Mutating an antibody Fv against a DUF2188 protein

The target was a DUF2188 domain-containing protein from Sphingomonadaceae.

Target sequence: MPTSRNDFHVFRRGLEWAVSLHGVALDVFASQKAALNRAIDAAHQIGMQGSEAQVLLIESNSSPRPQWVFGHHPYPPTA

Starting Fv, numbered sequentially along each chain: VH: QVQLVQSGAEVKKPGASVKVSCKAFGYTFTKYDMHWVRQAPGQGLEWVGWIKKKNGETNYAQKFQGRVTMTRDTSISTAYMELSRLRSDDTAVYYCARGMPFLPDIAIWGQGTMVTVSS VL: DIQMTQSPSSVSASVGDRVTIACRASESVDFDLNWYQQRPGKAPQLLIYAAVILYSGVPSRFSGSGSGTDFTLTINSLQPEDFATYYCQQNYSSPFTFGGGTKLEIK

Computed backbone of the complex, before any changes:
Amino acid sequence: MPTSRNDFHVFRRGLEWAVSLHGVALDVFASQKAALNRAIDAAHQIGMQGSEAQVLLIESNSSPRPQWVFGHHPYPPTA
Amino acid sequence: QVQLVQSGAEVKKPGASVKVSCKAFGYTFTKYDMHWVRQAPGQGLEWVGWIKKKNGETNYAQKFQGRVTMTRDTSISTAYMELSRLRSDDTAVYYCARGMPFLPDIAIWGQGTMVTVSS
Amino acid sequence: DIQMTQSPSSVSASVGDRVTIACRASESVDFDLNWYQQRPGKAPQLLIYAAVILYSGVPSRFSGSGSGTDFTLTINSLQPEDFATYYCQQNYSSPFTFGGGTKLEIK
Repeated sequence: MPTSRNDFHVFRRGLEWAVSLHGVALDVFASQKAALNRAIDAAHQIGMQGSEAQVLLIESNSSPRPQWVFGHHPYPPTA
Repeated sequence: QVQLVQSGAEVKKPGASVKVSCKAFGYTFTKYDMHWVRQAPGQGLEWVGWIKKKNGETNYAQKFQGRVTMTRDTSISTAYMELSRLRSDDTAVYYCARGMPFLPDIAIWGQGTMVTVSS
Repeated sequence: DIQMTQSPSSVSASVGDRVTIACRASESVDFDLNWYQQRPGKAPQLLIYAAVILYSGVPSRFSGSGSGTDFTLTINSLQPEDFATYYCQQNYSSPFTFGGGTKLEIK
């Protein structure tokens, strides 16, 4: 069954930052930057294989918002 | 397949103790937190406590402190919850429940163990 | 301890309806809020974690929203298998307390 989009979610848990895809947590990191970079690397790999992929940041007080979208943002991301 | 299989139903008298087991299948037992949650007949879910993946540290809800002990035997991938000095209002289904990968959030539940406490 | 309050305690709806269920925390839990479905006679199942993330295998008609103290579970296009009781749980601070549940009855 095809998926319509590969949305990586990056979110805070206590002092750590988690990355999940399709409802499954993949890893945790000590910093937001590390979590975002890992999610972007994974999303880029999926995008290079021909699927839609993006990285969404979840924060308190807001809807998830795109941080990186395959085909619209540079890879590697600018520091 | 990830599965949690609990011990069978128990009938106990007030003042007794019960020890419920929860055998884990299909994953590396020590990499996940294990929670215990109970549900009295017709009532909601109540968190009892957990044993954390790291070092087997435990925390219990205050109302169970002093009466509950959670342990595990990692050689047989089995978690235990023991509740002492049972009262009739301890009658409930007791669930073991495993955390998610990397996170403590409950994701996988055992089938439940009915514990009936009656005089 | 953080108290979790759900409303309504029960709701009746028809197949195809949109249903919302509310959960309120007595103090901020950020977005560390989970939703569970419990069908009659069964163990609960995780639907949503981090307030908004669908757990693996959960149908897209389920969605979650909110942060801080006020949270909502939404079921779009209600199906017969959605007859169940729904619980929120805060995962912010031990003890990880549950809401009282919302029983969804399908006409």

All structures and binding outcomes described here were computational predictions, and none was measured.

Step 1 combined VH P101R with VL F31R/N91E. VL F31 lay against target F11, I58, E59 and S60, while VH P101 grazed target A25 and VL N91 grazed target R13. The variant was predicted to boost binding and became the current lead. VL R31 still met target I58 and hydrogen-bonded to the backbone of target E59 and S62, whereas VH R101 stayed peripheral and VL E91 made no lasting contact. The bonds to this target loop may have helped, although no mutation was tested alone.

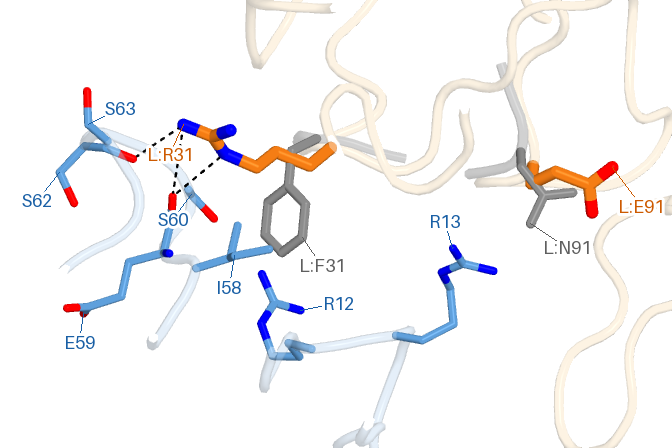
VL F31R/N91E near target R12, R13, I58, E59, S60 and S62, with old side chains in gray, new ones in orange and target residues in blue. In every panel, a dashed line is a polar contact in that particular model; the text counts only contacts that most of the models share.

Step 2 introduced VH P104D and VL D30R/Y55H. VL D30 formed a salt bridge with target R12; VH P104 and VL Y55 only brushed target R13 and G23, respectively. By the score, the result was inferior to the current lead. VL R30 placed a positive charge beside target R12, and the other contacts remained marginal. Turning an attraction into a repulsion was the likeliest cause.

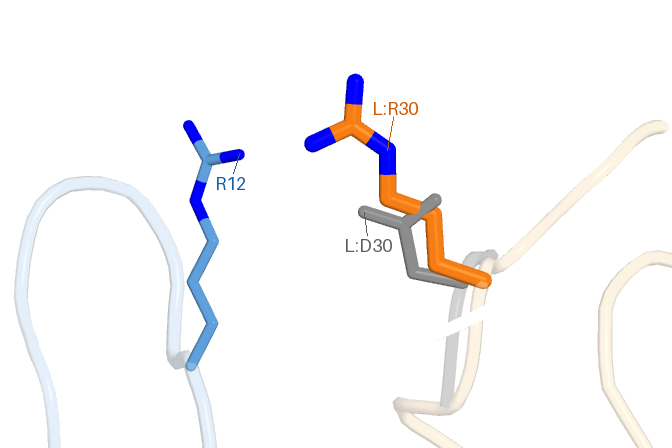
VL D30R beside target R12.

Step 3 made VH R101T/F102L and VL D32K/L54G. VH F102 rested on target L26, D27 and V28, and VL D32 paired with target R13. VH R101 skimmed target A25, as VL L54 did target H22 and G23. The set was predicted to diminish binding greatly. No reliable bound arrangement emerged, so the new contacts were unknown, but a lysine facing target R13 and the loss of an aromatic ring were both plausible liabilities.

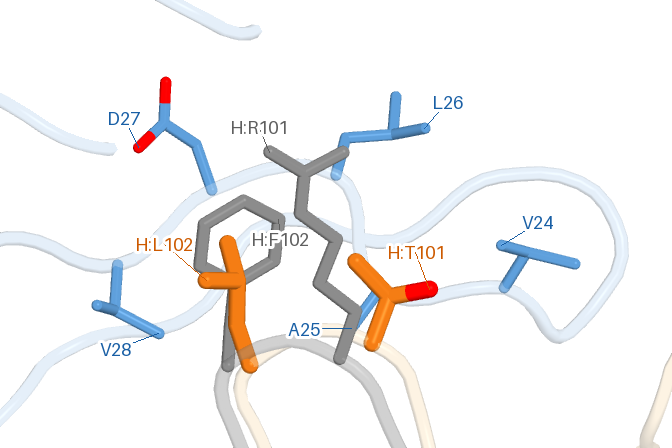
VH R101T/F102L with target V24 through V28.

Step 4 paired VH N55S with VL R31I. VH N55 had no stable contact, while VL R31 touched target I58 and bonded to the backbone of target E59 and S62. This pair was superior by the score and was carried forward. VL I31 gave up the hydrogen bonds and packed against target I58 and S60. Packing also appeared between VH F102 and target A25, VL D32 and target R13, and VL S67 and target S60. A compact branched side chain may have let the surfaces settle closer, though a contribution from VH S55 could not be excluded.

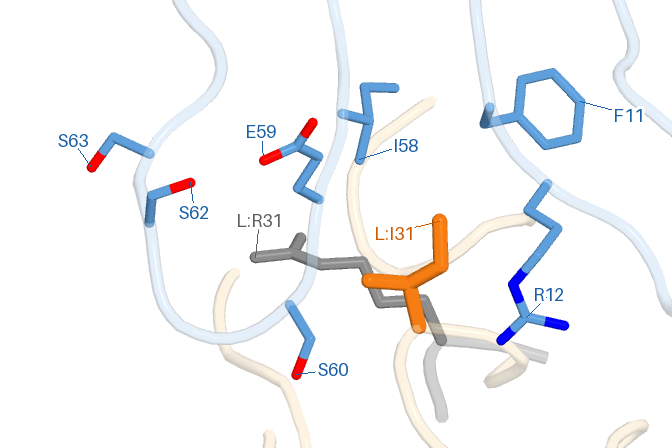
VL R31I with target F11, R12, I58, E59 and S60.

Step 5 tested VH R101E/F102W and VL S56W/Y92N. VH F102 covered target A25 through V28, with VH R101 just reaching target A25. VL S56 skirted target H22 through V24, and VL Y92 had no regular partner. The mutations were predicted to diminish binding. Yet VH W102 kept the packing and added a hydrogen bond to the target L26 backbone, and VL W56 leaned on target V24. The contacts did not explain the loss.

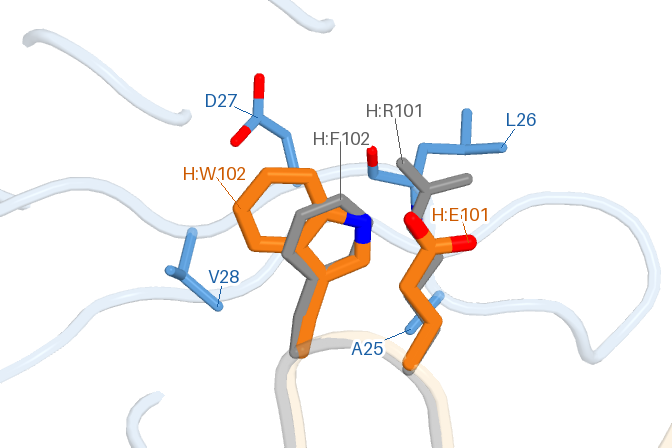
VH R101E/F102W beside target A25 through V28.

Step 6, VH T28I/M34T/K54G, replaced residues that made no sustained contact with the target. Predicted binding was essentially unchanged, and the current lead stood. The replacements did not engage the target either, which probably accounted for the lack of effect.

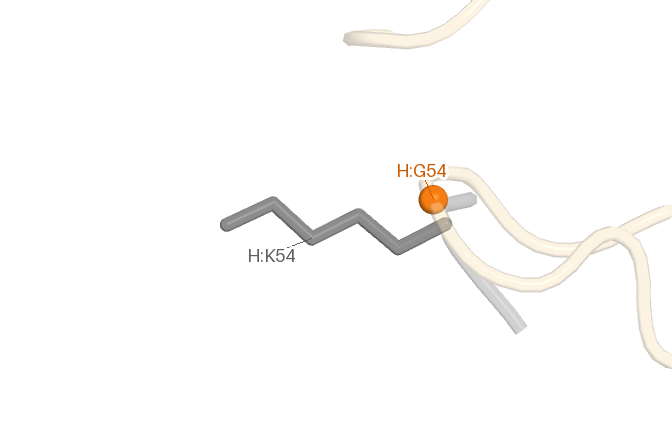
VH K54G, with no target residue near enough to draw.

Step 7 joined VH F102S to VL I31M/D32E/Y49W. VH F102 lay along target A25 through V28, VL I31 met target I58 and S60, and VL D32 paired with target R13. The framework residue VL Y49 packed against target F11 and G23 and hydrogen-bonded to target S20 and the G23 backbone. The variant was inferior by the score. VL M31 and E32 preserved their contacts, but VH S102 reached only target V28, and neighboring VH L103 shifted off target F11 and A25. VL W49 spread more widely but lost the bond to target S20. Removing the phenylalanine ring or the tyrosine hydroxyl may have outweighed the contacts gained.

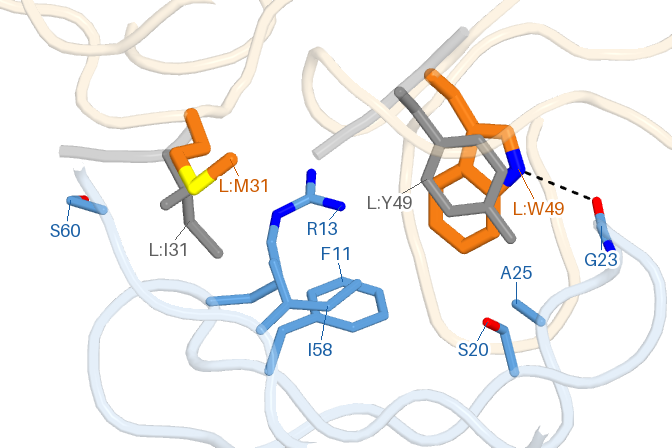
VL I31M/Y49W with target F11, S20, G23, A25, I58 and S60.

Step 8 combined VH M34T in CDR-H1 with VL S93G in CDR-L3, neither a site of persistent contact. The score was about level with that of the current lead, which was retained. Neither new residue found a partner on the target.

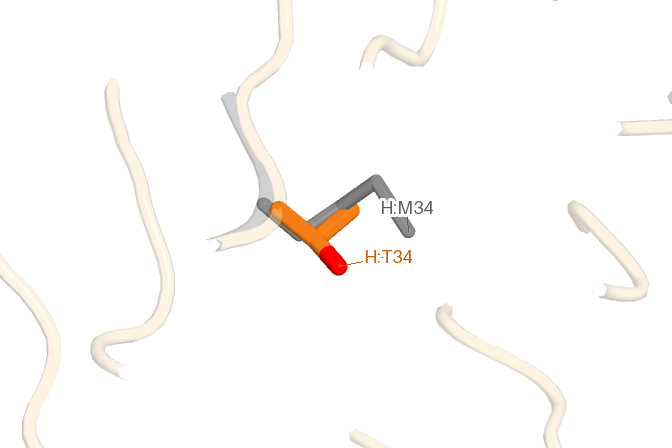
VH M34T, with no target residue within drawing range.

Step 9 made VH F29L and VL S94L, again at positions outside the contact surface. Predicted binding hardly moved, and the pair was not kept. The new leucines stayed clear of the target; VH L103 picked up target A18, apparently to little advantage.

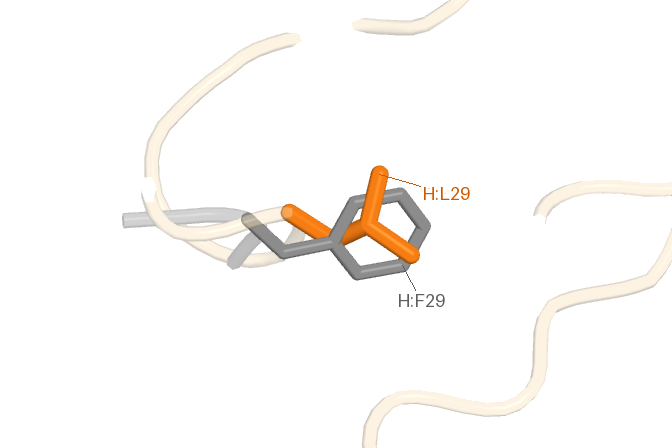
VH F29L, too far from the target for its residues to appear.

Step 10 tried VH T28I/K31R with VL S94L, where none of the original residues engaged the target. The variant was comparable by the score, so the current lead remained. No new contacts formed, suggesting that these loop positions tolerated change but offered little.

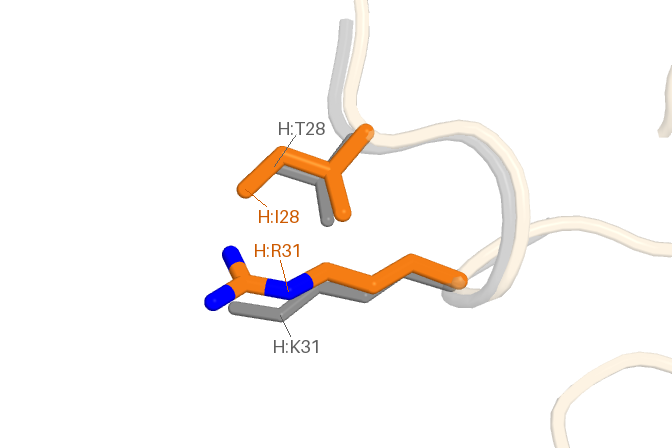
VH T28I/K31R, with no target residue close enough to show.

Step 11 introduced VH T28I/R101P/F102G and VL E91D. VH F102 spanned target A25 through V28 and VH R101 grazed target A25, while VH T28 and VL E91 lacked stable contacts. The combination was predicted to diminish binding. VL D91 gained a salt bridge and a backbone hydrogen bond with target R13, and VH M100 and P101 settled on target A25 as VH L103 left it. VH G102, however, scarcely reached target V28. The gains probably could not replace an aromatic ring lying across the target strand.

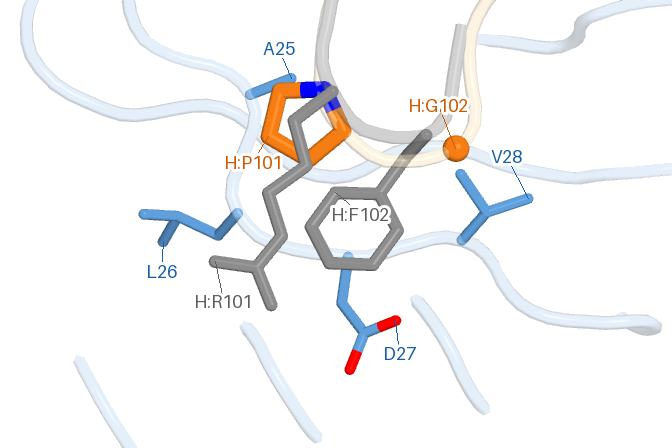
VH R101P/F102G beside target A25 through V28.

Step 12 made VH D33F/E57N and VL S93G/F96W, all at residues without a consistent target contact. The design was superior by the score and became the current lead. The new residues also stayed off the target, but VL E91 now packed against target R13 and formed a salt bridge with it, and VH L103 reached target A18. VL D32 lost its packing against target R13 while keeping the charge pair. The benefit was presumably indirect, perhaps through repositioning of CDR-L3 and CDR-H3, and could not be assigned to one mutation.

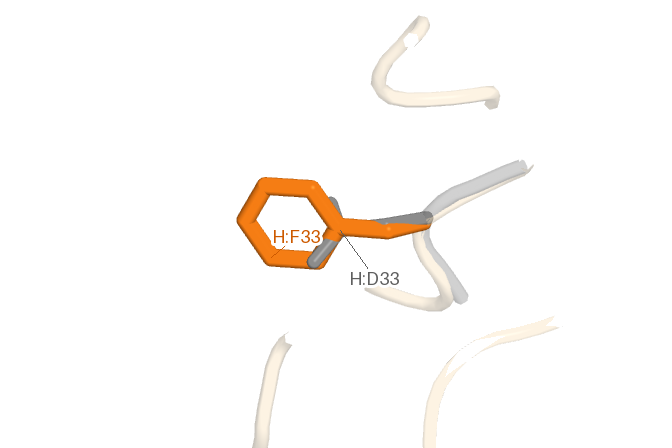
VH D33F, with no target residue near enough to include.

Step 13 paired VH F102M with VL E91D. VH F102 rested on target A25, L26 and D27, and VL E91 held target R13 through both packing and charge. These mutations were predicted to diminish binding sharply. VH M102 touched target D27 and V28 instead, VL D91 kept the salt bridge without the packing, and VH L103 lost target A18. A flexible methionine may have been a poor substitute for a flat ring, and the shorter acid may have added to the cost.

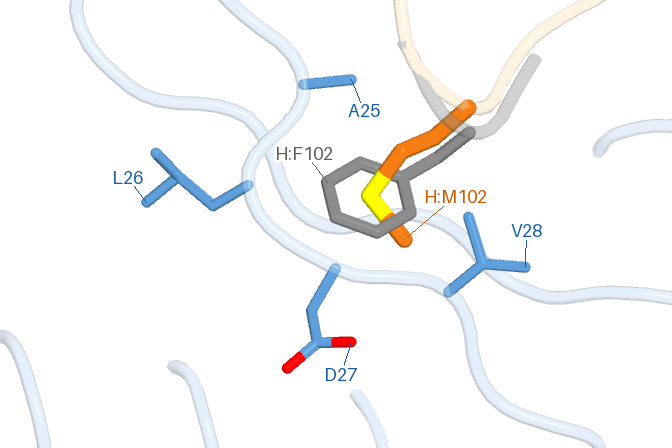
VH F102M with target A25 through V28.

Step 14 tested VL D30E/I53Q. VL D30 paired with target R12 and hydrogen-bonded to target S60, while VL I53 nestled against target H9, F11 and I58. By the score, the variant was far inferior. VL E30 retained the salt bridge but traded its hydrogen bond for packing. VL Q53 kept its neighbors and added hydrogen bonds to target H9 and S20. The contacts alone did not explain so large a loss; one possibility was the cost of burying a polar amide against target F11 and I58.

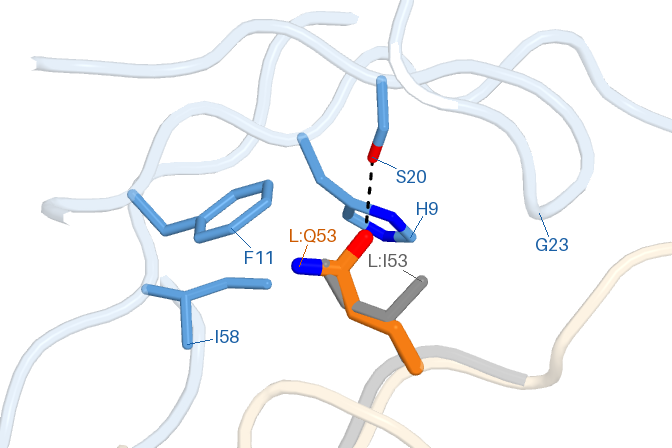
VL I53Q among target H9, F11, S20, G23 and I58.

Step 15 combined VH F102Y with VL Y49N/V52F/Y92E. VH F102 covered target A25 through D27, VL Y49 engaged target F11, S20 and G23, VL V52 met target I58, and VL Y92 brushed target R12. Predicted binding was greatly diminished. VH Y102 and VL F52 kept their packing and extended it to target V28 and P64, respectively, while VL E92 found no partner. VL N49 lost the tyrosine's packing and hydrogen bonds, only skimming target F11 and R13, which made it the leading suspect.

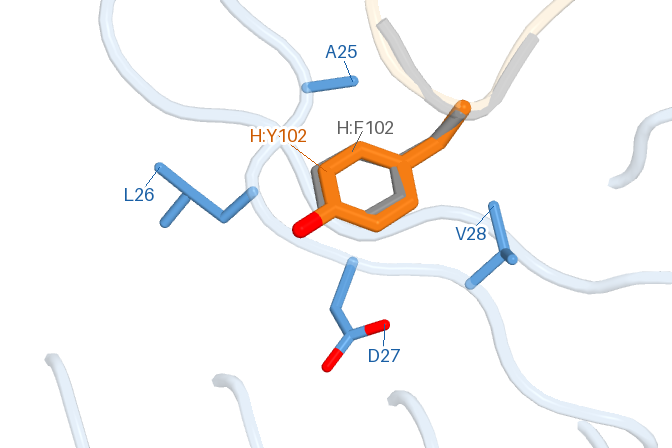
VH F102Y beside target A25 through V28.

Step 16 introduced VH F102V and VL I31L/I53F/Y55T. VH F102 lay on target A25 through D27, VL I31 on target I58, and VL I53 on target H9, F11 and I58; VL Y55 just reached target G23. The result was far inferior by the score, and the complex could not be modelled with confidence. Valine may have been too small for the target strand, or phenylalanine too bulky beside target F11, but both explanations were conjecture.

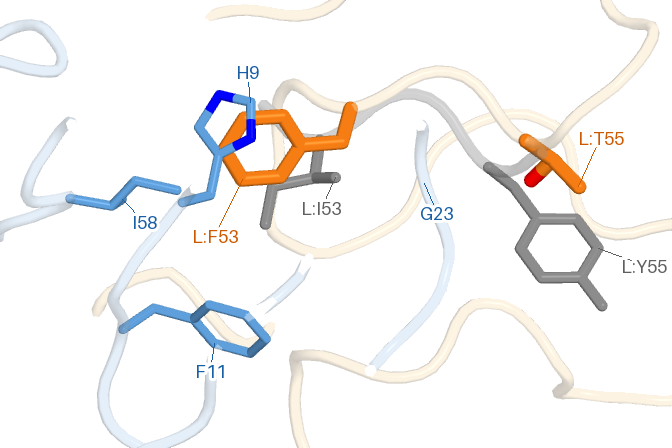
VL I53F/Y55T, laid onto the earlier design's pose, with target H9, F11, G23 and I58.

Step 17 made VH T28I/F102Y and VL E91N. VH T28 stood apart from the target, VH F102 covered target A25 through D27, and VL E91 paired with target R13. Predicted binding stayed about the same, leaving the current lead in place. VH Y102 spanned target A25 through V28, VL N91 lost the salt bridge, and VH L103 left target A18. Tyrosine thus seemed acceptable, and the salt bridge was either dispensable or offset by another change.

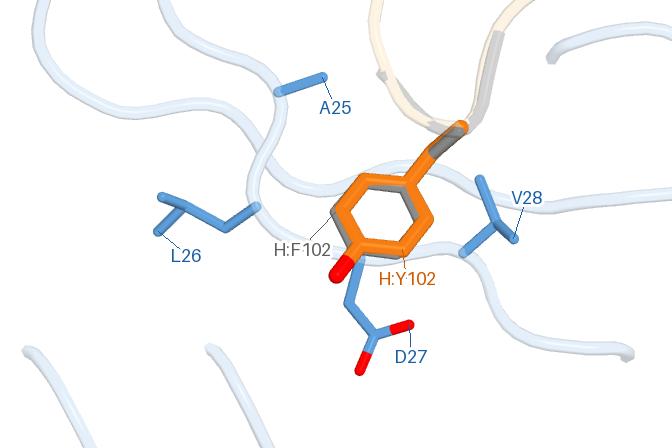
VH F102Y with target A25, L26, D27 and V28.

Step 18 joined VH F102Y to VL E91N/W96F. VH F102 and VL E91 had the same partners as before, and VL W96 had none on the target. This variant was inferior by the score. VH Y102 met target L26 through V28 but missed A25, VL N91 only grazed target R13, and VH L103 again lost target A18. The design differed from that of step 17 only in carrying VL W96F and lacking the apparently neutral VH T28I, which suggested that VL W96 supported the interface indirectly.

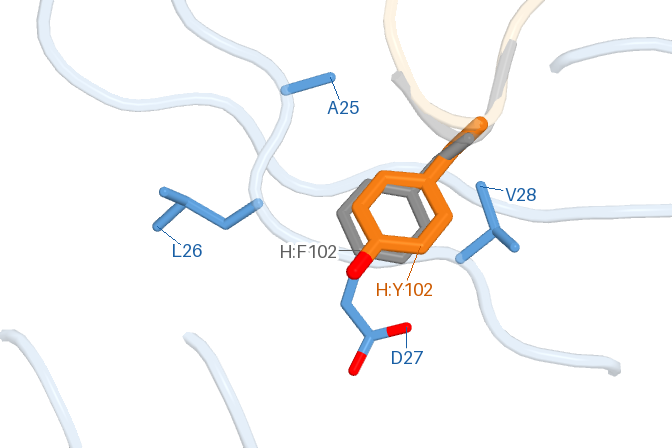
VH F102Y alongside target A25 through V28.

The best design was the lead from step 12, far superior to the starting Fv by the score and with a confidently predicted interface. It carried VH D33F/N55S/E57N/P101R and VL F31I/N91E/S93G/F96W.

Final sequence: VH: QVQLVQSGAEVKKPGASVKVSCKAFGYTFTKYFMHWVRQAPGQGLEWVGWIKKKSGNTNYAQKFQGRVTMTRDTSISTAYMELSRLRSDDTAVYYCARGMRFLPDIAIWGQGTMVTVSS VL: DIQMTQSPSSVSASVGDRVTIACRASESVDIDLNWYQQRPGKAPQLLIYAAVILYSGVPSRFSGSGSGTDFTLTINSLQPEDFATYYCQQEYGSPWTFGGGTKLEIK

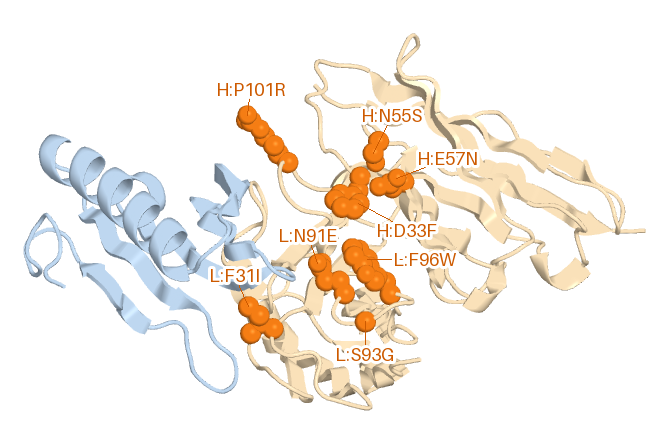
The final complex, with the target in pale blue, the binder in pale orange and side chains that differ from the start as orange spheres.

Overall, the predictions favored hydrophobic packing flanked by acidic residues. At VH 102, phenylalanine or tyrosine suited the target strand from A25 to V28, with VH L103 alongside on target F11, R13, A18 and A25. VL Y49 supplied both a ring for target F11 and a hydroxyl for target S20 and the G23 backbone. Compact nonpolar side chains, VL I31, A50, V52 and I53, covered the patch around target H9, F11 and I58, while VL S67 met the target loop at S60 and N61. Target R12 and R13 were matched by VL D30, D32 and E91 and by VH D105, although VL E91 appeared replaceable. Away from direct contact, tryptophan seemed preferable to phenylalanine at VL 96.

Because mutations came in groups, the liabilities were inferred rather than isolated. The predictions disfavored designs with a positive charge at VL 30 or 32, a nonaromatic residue at VH 102, asparagine or tryptophan at VL 49, or a polar or bulky residue at VL 53. Added hydrogen bonds, such as those from VH W102 and VL Q53, did not ensure better predicted binding; the favored designs preserved the nonpolar fit and kept acids facing the target's arginines.